Engineer: The target is a bacterial pyridoxamine 5'-phosphate oxidase N-terminal domain-containing protein.

Target sequence: MNEVLNFLKSNPVQFFATVGLDNKPKVRPFQFMLEKDGKLFFCTSNEKEVYKEIKSNPYVELCSSSLESVWVRLHGKVIFKNDPDIKSKILENNPLIKSIYQTPDNPIFEIFYLEGAEAVFYDFSGNPPKKYSL

Starting minibinder: GSRERARVLREAADFAEKTIRAYRRLARGGSRRAVLDTLTDVYSKMREAMRLGASFAELERALRERAREKGLEADIDAVVREVYDARMIALDGQ

Computed backbone of the complex, before any changes:
């Protein structure tokens, strides 16, 4: 868990892949928000195409890489959760997200976590990839 | 218009300068909240400028020009990187 959290915080642009409504792959930049009770939280707007995609098919994967040629693939099932305290913490600590949504009760502001998540770390060491079940 | 875009770019530069000064104060025991608040304002003006048709190159130029004017060149790279990453993240997914 700490290795996963540290990597996501240090490499904040995570390319987030979904199954599109046309059953084809879609991908865009995301940022991990926070961990609570072993769950990794993200956010989005319910007006975005990605929201419609994950509502239709909740299985997702993200990829992020470091300048040291290490990268992570993190996959799981999206579970939306309306938790005002978590929304407030996201806004308090993420100026970009605060600039977008302003308040935790903004009706387009959605947060979710990944259920059954697995992170797999890759590098060029020749060693087997390291896996974390979350 | 282009006058409104120029005004918003100047305002973004104003908040970037405040952010740098807030970071310097934080390094001396100052408020993390002040850094976060000034960054929120930078991001708000970035988003407004982009809605008015500003490119990232125009935004970066405005920030670096202000840094040169105020003797803050050593500090501006970190803010520009923050803004670049924020632009990527905000436009499509979140």
């Amino acid at each position: 868990m700490n290795e996963v959290l540290n990597f996501l915080k240090s490499n904040p642009v995570q390319f987030f892949a979904t199954v599109g409504l046309d059953n084809k792959p879609k991908v865009r930049p995301f940022q991990f928000m926070l961990e609570k009770d072993g769950k990794l939280f993200f956010c989005t707007s319910n007006e975005k195409e990605v929201y419609k995609e994950i509502k239709s098919n909740p299985y997702v994967e993200l990829c992020s890489s470091s300048l040291e040629s290490v990268w992570v693939r993190l996959h799981g099932k999206v579970i939306f959760k309306n938790d005002p305290d978590i929304k407030s913490k996201i806004l308090e600590n993420n100026p970009l997200i605060k600039s977008i949504y302003q308040t935790p009760d903004n009706p387009i502001f959605e947060i979710f976590y990944l259920e059954g998540a697995e992170a797999v770390f890759y590098d060029f060491s020749g060693n087997p990839p390291k896996k974390y079940s979350l | 218009g282009s006058r409104e875009r120029a005004r918003v770019l100047r305002e973004a530069a104003d908040f970037a300068e405040k952010t740098i000064r807030a970071y310097r104060r934080l390094a001396r025991g100052g408020s993390r909240r002040a850094v976060l608040d000034t960054l929120t304002d930078v991001y708000s003006k970035m988003r407004e400028a982009m809605r008015l048709g500003a490119s990232f190159a125009e935004l970066e130029r405005a920030l670096r020009e202000r840094a040169r004017e105020k003797g803050l060149e050593a500090d501006i790279d970190a803010v520009v990187r923050e803004v670049y990453d924020a632009r990527m993240i905000a436009l499509d997914g979140q």

Analyst: Every structure and effect on binding here is computed rather than measured.

Engineer: The first candidate is Leu36Ile/Ala86Val in the binder. What happens?

Analyst: Leu36 in helix 2 rests on the target's Pro95, and Ala86 in helix 4 on its Leu96. Predicted affinity decreases sharply, and no reliable pose emerges. Both new side chains branch close to the backbone, which may crowd the fit, though either could be responsible.

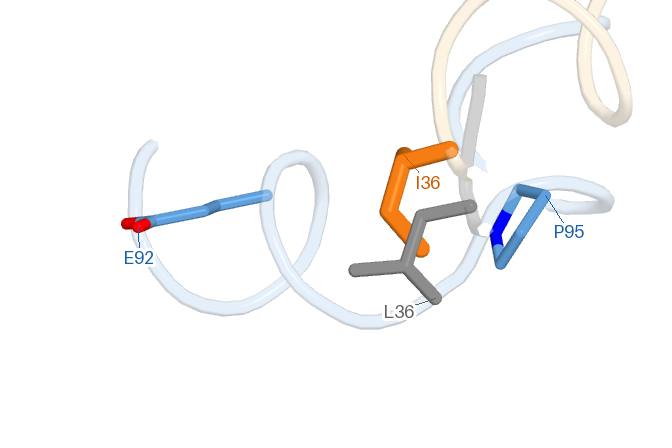
Leu36Ile near the target's Glu92 and Pro95, with the old side chain gray, the new one orange and target residues blue. Dashes in these pictures mark polar contacts in a single prediction; the text goes by what most predictions agree on, which may be fewer bonds.

Engineer: What about Arg33Glu/Ser44Glu, both in helix 2?

Analyst: Arg33 hydrogen-bonds to the backbone of the target's Glu92, while Ser44 grazes its Ser99. Predicted affinity stays about level, so the starting design remains the best so far. Glu33 has no stable contact, but Glu44 lies against Ser99 and hydrogen-bonds to the target's Gln102, perhaps offsetting the loss.

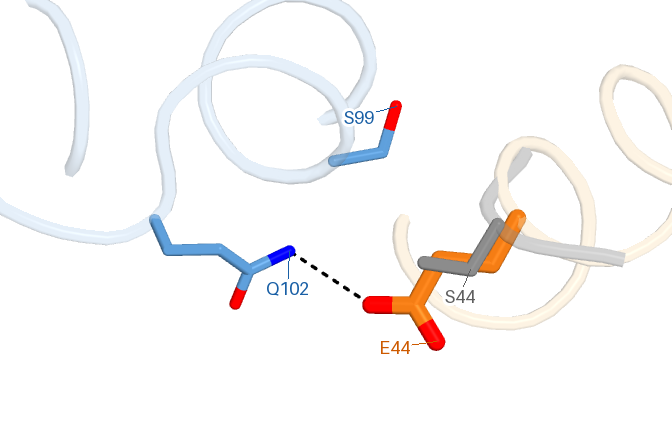
Ser44Glu with the target's Ser99 and Gln102.

Engineer: And Met46Lys/Gln94Glu?

Analyst: Met46 in helix 2 brushes the target's Leu96. Gln94, ending the binder's tail, contacts the target's Phe30 and Cys43, hydrogen-bonds to the backbones of Gln31 and Cys43, and bonds to Tyr101 through its own backbone. There is a large decrease in predicted affinity, with no dependable pose. Both replacements put charge near nonpolar groups, and glutamate lacks the amide's hydrogen-bond donor, so either may be costly.

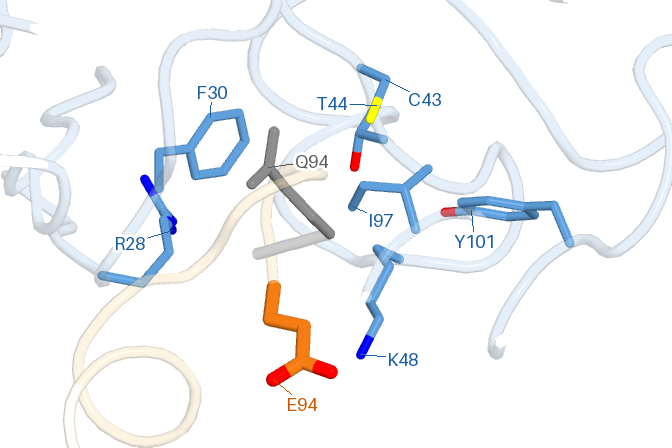
Gln94Glu overlaid on the earlier pose, near the target's Phe30, Cys43 and Tyr101.

Engineer: How does Arg33Asn/Ser44His fare?

Analyst: These again replace the arginine bonded to the target's Glu92 and the serine beside its Ser99. Predicted affinity decreases steeply, and the pose is uncertain. Since glutamates were tolerated here, losing Arg33's bond seems an insufficient explanation. Histidine's ring may fit poorly, but it isn't tested alone.

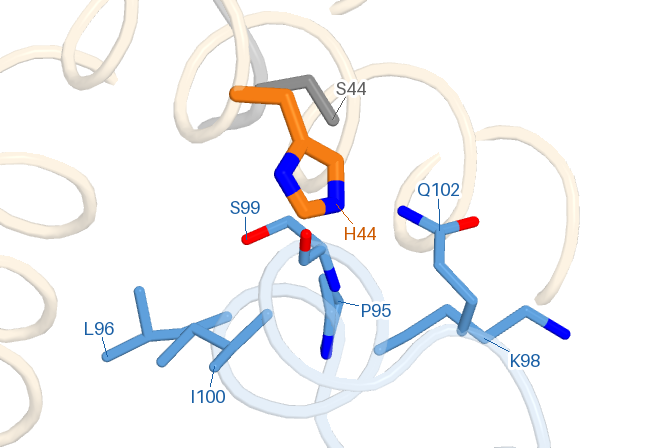
Ser44His overlaid on the earlier pose, near the target's Lys98, Ser99 and Gln102.

Engineer: What does Tyr43Phe/Leu91Arg do?

Analyst: Tyr43 in helix 2 sits against the target's Pro95 and Leu96, and the backbone of Leu91 in the tail hydrogen-bonds to its Lys48. Predicted affinity increases, making this the best design so far. Phe43 keeps the same partners, while Arg91 only skims Lys48. A ring without a hydroxyl may suit that nonpolar patch, although Arg91 could also contribute.

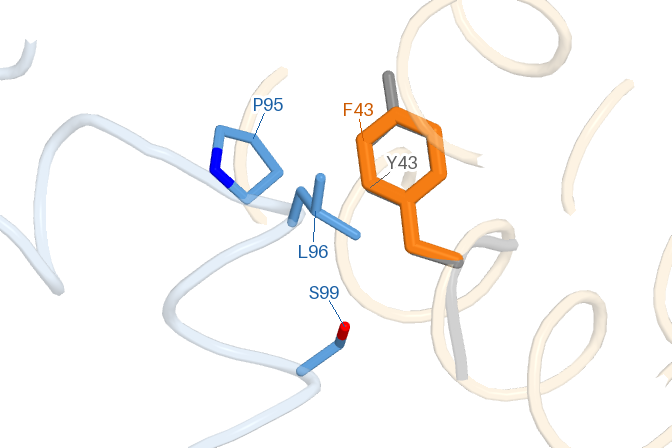
Tyr43Phe with the target's Pro95, Leu96 and Ser99.

Engineer: From there, what about Leu39Met/Ser44Asp?

Analyst: Leu39 in helix 2 leans on the target's Pro95, and Ser44 lightly touches its Ser99. Predicted affinity hardly moves, and the pair is not kept. The new residues make the same contacts, though the binder's Ile89 loses the target's Val13. Methionine seems an adequate nonpolar substitute.

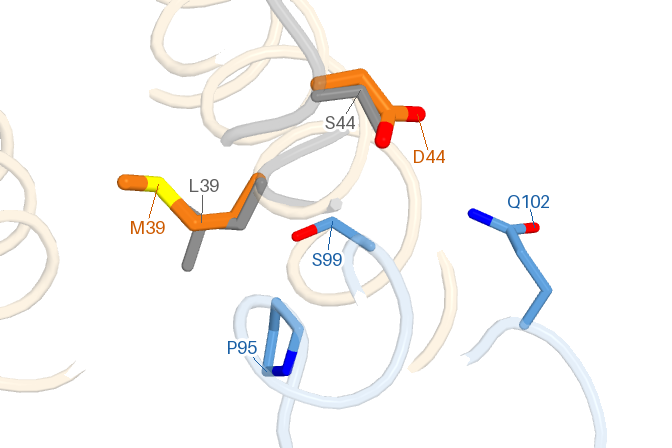
Leu39Met/Ser44Asp with the target's Pro95, Ser99 and Gln102.

Engineer: And Arg5Met/Thr38Ala?

Analyst: Neither Arg5 in helix 1 nor Thr38 in helix 2 steadily touches the target. The pair increases predicted affinity and becomes the best design so far. The new residues make no stable contact either, so contacts don't explain this. Alanine's preference for helices might steady the binder's fold.

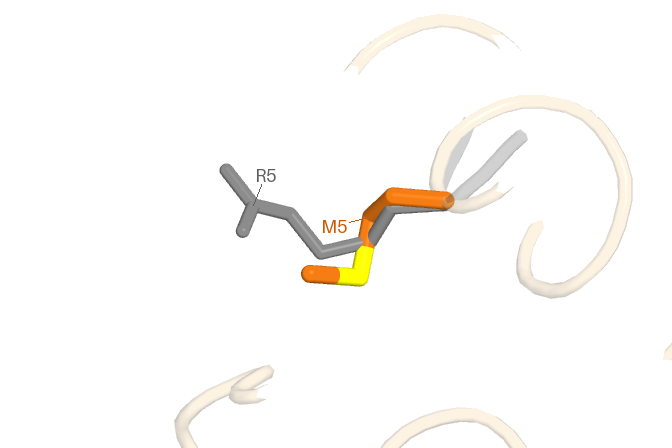
Arg5Met, with no target residue close enough to draw.

Engineer: What comes of Asp85Asn/Gln94Asn?

Analyst: Asp85 in helix 4 meets the target's Val13, and Gln94 holds the hydrogen bonds to its Gln31, Cys43 and Tyr101. Predicted affinity increases, and both replacements are carried forward. Asn85 stays on Val13, while Asn94 keeps those bonds and adds packing against the target's Gln31 and Ile97. The binder's Ile89 gains the target's Pro29, though Arg91 has no backbone bond to Lys48. The shorter amide may fit more snugly, or removing charge beside Val13 may help.

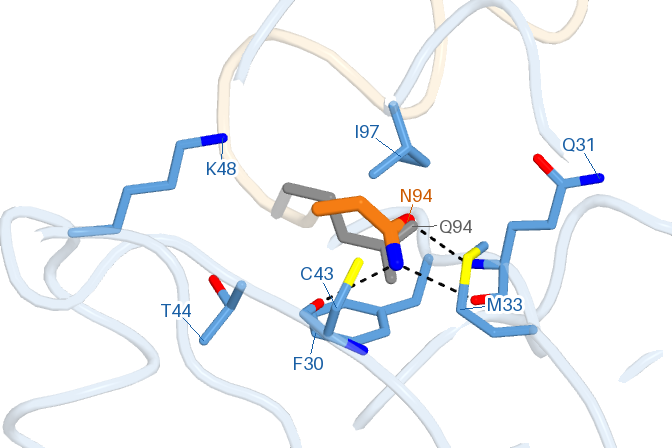
Gln94Asn among the target's Phe30, Gln31, Cys43 and Ile97.

Engineer: What if Phe43Tyr/Asn94Gln restores those original residues?

Analyst: Phe43 covers the target's Pro95 and Leu96, and Asn94 nestles among its Phe30, Gln31, Cys43 and Ile97. Compared with the best design so far, predicted affinity decreases. Tyr43 keeps its partners and Gln94 its hydrogen bonds, but Gln94 misses Ile97. The binder's Ile89 loses Val13 and Pro29, while Arg91 regains its Lys48 bond. This suggests that Phe43, Asn94 or both help.

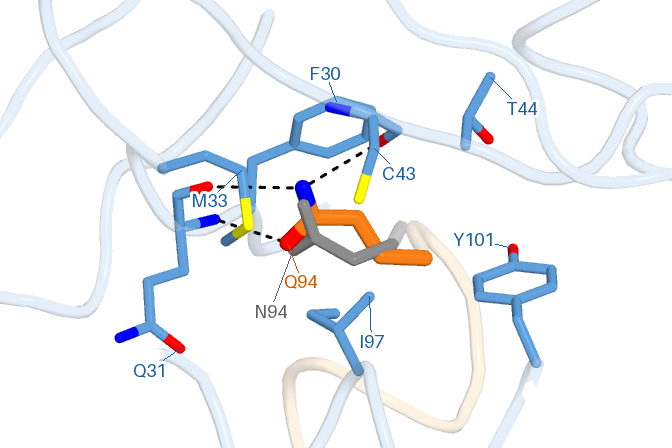
Asn94Gln with the target's Phe30, Gln31, Cys43, Ile97 and Tyr101.

Engineer: How about Asn85Tyr/Arg91Met?

Analyst: Asn85 contacts the target's Val13, and Arg91 just reaches its Lys48. The result is a decrease in predicted affinity. Tyr85 spans the target's Pro12 and Val13, but Met91 has no lasting contact, and the binder's Ile89 loses Pro29 and Phe30. The bulky ring may nudge helix 4 off that surface, though Met91 could share the blame.

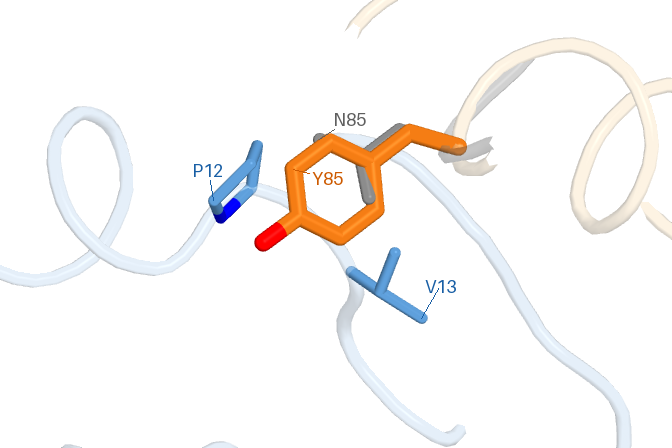
Asn85Tyr with the target's Pro12 and Val13.

Engineer: And Tyr23Lys/Gly30Ala?

Analyst: Tyr23 in helix 1 and Gly30 in the following loop have no regular target contact. Predicted affinity is essentially unchanged, and neither replacement is kept. The new residues also stay clear of the target, which probably explains the tolerance.

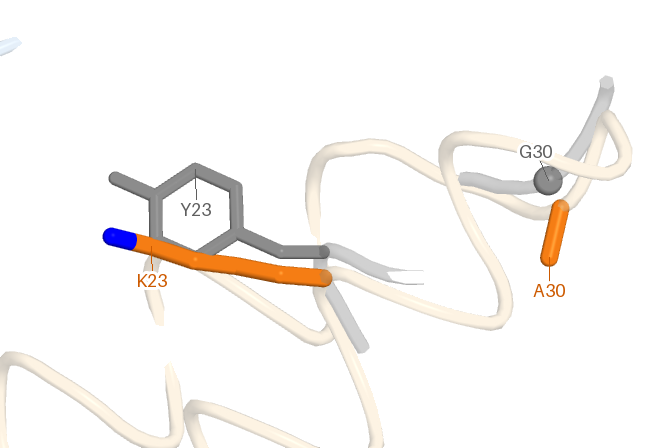
Tyr23Lys/Gly30Ala, with no target residue close enough to draw.

Engineer: What happens with Asn85Gln/Ile89Arg?

Analyst: Asn85 touches the target's Val13, while Ile89 in helix 4 sits among its Val13, Pro29, Phe30, Gln31 and Leu96. Predicted affinity decreases greatly. Gln85 keeps Val13; Arg89 loses it but hydrogen-bonds to Gln31. The binder's Ala90 loses its Leu96 contact and its backbone bond to Lys48, and Gly93 its bond to the target's Thr44. A long, charged residue in this mostly nonpolar site probably disturbs the tail, although Gln85's effect isn't separated.

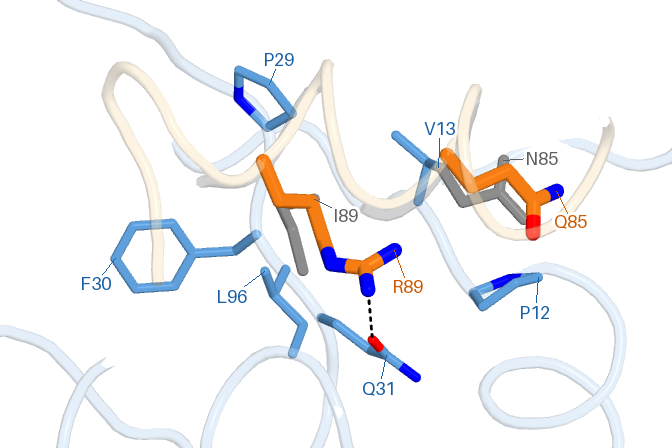
Asn85Gln/Ile89Arg with the target's Val13, Pro29, Phe30, Gln31 and Leu96.

Engineer: What about Gly93Ile/Asn94Leu in the tail?

Analyst: Gly93's backbone hydrogen-bonds to the target's Thr44, and Asn94 bonds to its Gln31, Cys43 and Tyr101. A large decrease in predicted affinity follows. Ile93 lies on the target's Ile100 instead, and Leu94 finds no stable partner. The binder's Ile89 loses Pro29, and Ala90 loses Lys48 and Leu96. The tail likely depends on glycine's flexibility, the amide's hydrogen bonds, or both.

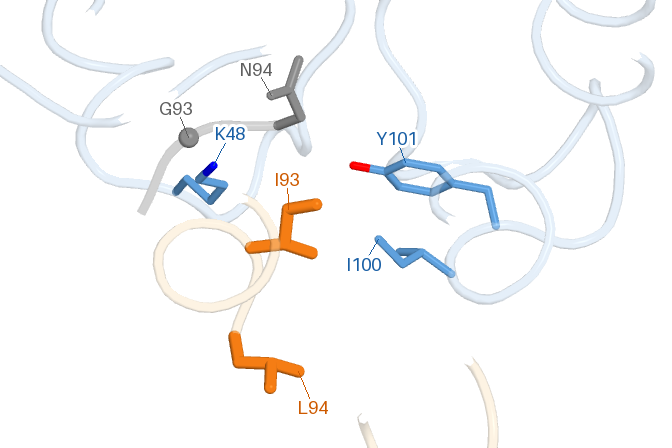
Gly93Ile/Asn94Leu near the target's Lys48, Ile100 and Tyr101, with the old binder overlaid on the new pose.

Engineer: And Leu26Phe/Glu48Leu?

Analyst: Leu26 in helix 1 and the binder's Glu48 in helix 2 lack steady target contacts. Predicted affinity holds about even, so the best design so far stands. Neither new residue engages the target, and a new contact between the binder's Arg33 and the target's Glu92 apparently adds little.

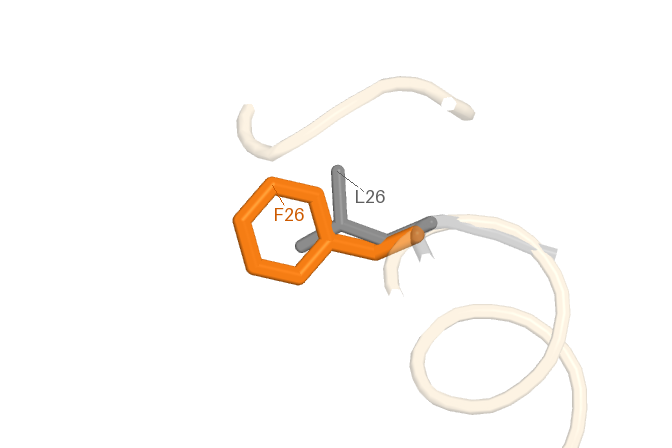
Leu26Phe, with no target residue close enough to draw.

Engineer: How does Ala13Gly/Glu58Gln do?

Analyst: Ala13 in helix 1 and Glu58 in helix 3 are off the interface. There is no real change in predicted affinity, and the pair is set aside. Both positions remain out of contact, and any cost of glycine to the helix doesn't show.

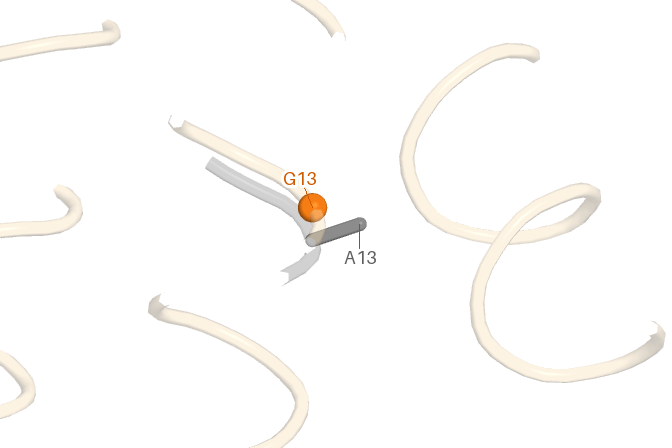
Ala13Gly, with no target residue close enough to draw.

Engineer: What about Thr40Asp/Arg47Ala in helix 2?

Analyst: Thr40 rests on the target's Pro95, Lys98 and Ser99. Arg47 hydrogen-bonds to the backbone of Ser99 and lies along the target's Ile100. Predicted affinity decreases by a wide margin. Asp40 has no stable contact, and Ala47 meets Pro95 and Leu96 instead. The binder's Leu36 and Leu39 leave Pro95, Arg32 loses its bond to the target's Asn93, and Arg32 and Leu36 reach the target's Ser10. Helix 2 appears to slide, perhaps from the new charge, the lost arginine, or both.

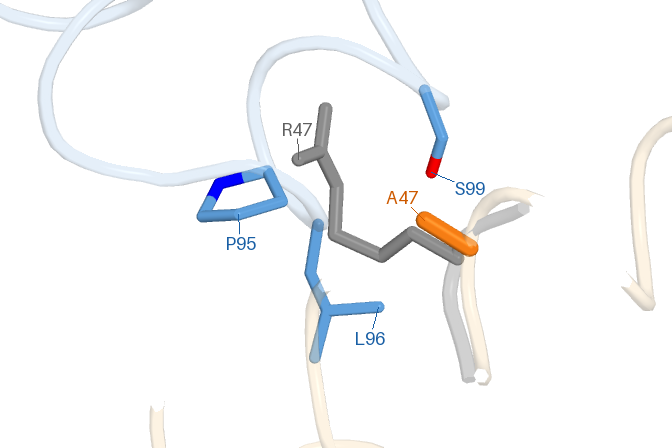
Arg47Ala near the target's Pro95, Leu96 and Ser99, with the old binder overlaid on the new pose.

Engineer: Which design is best overall?

Analyst: It carries Arg5Met/Thr38Ala/Tyr43Phe/Asp85Asn/Leu91Arg/Gln94Asn. Its predicted affinity is far above the starting design's, and its interface is modelled with confidence.

Final sequence: GSREMARVLREAADFAEKTIRAYRRLARGGSRRAVLDALTDVFSKMREAMRLGASFAELERALRERAREKGLEADIDAVVREVYNARMIARDGN

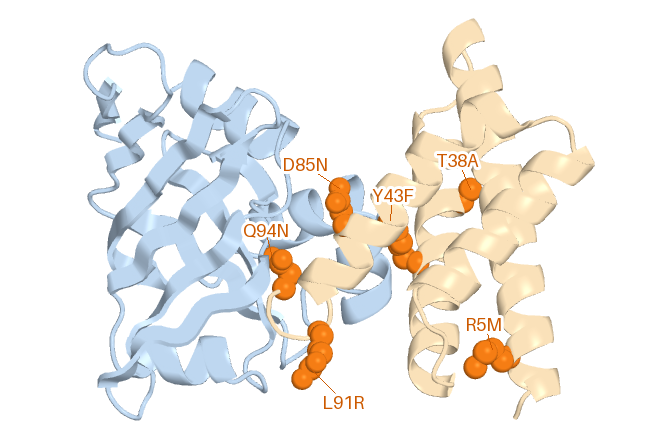
The whole final complex, with the target pale blue, the binder pale orange and side chains that differ from the start as orange spheres.

Engineer: So what does this target want from a binder?

Analyst: The predictions favor nonpolar cover for the target's Pro95 and Leu96, supplied by the binder's Leu36, leucine or methionine at 39, Phe43 and small Ala86. Alongside, Thr40 and Arg47 hold the region around the target's Ser99, and Arg32 bonds to its Asn93.

They also favor nonpolar Met88 and Ile89 against the target's Pro29 and neighboring residues, with a small neutral amide at binder position 85 beside the target's Val13. In the tail, Asp92 meets the target's Arg28, flexible Gly93 bonds to its Thr44, and Asn94 offers a short amide to the backbones of its Gln31 and Cys43.

Because replacements come in pairs, the cautions are tentative. The predictions disfavor new charge at binder positions 40, 46, 89 and 94, branching near the backbone at 36 and 86, rings at 44 and 85, shortening Arg47, and large nonpolar residues at 93 and 94.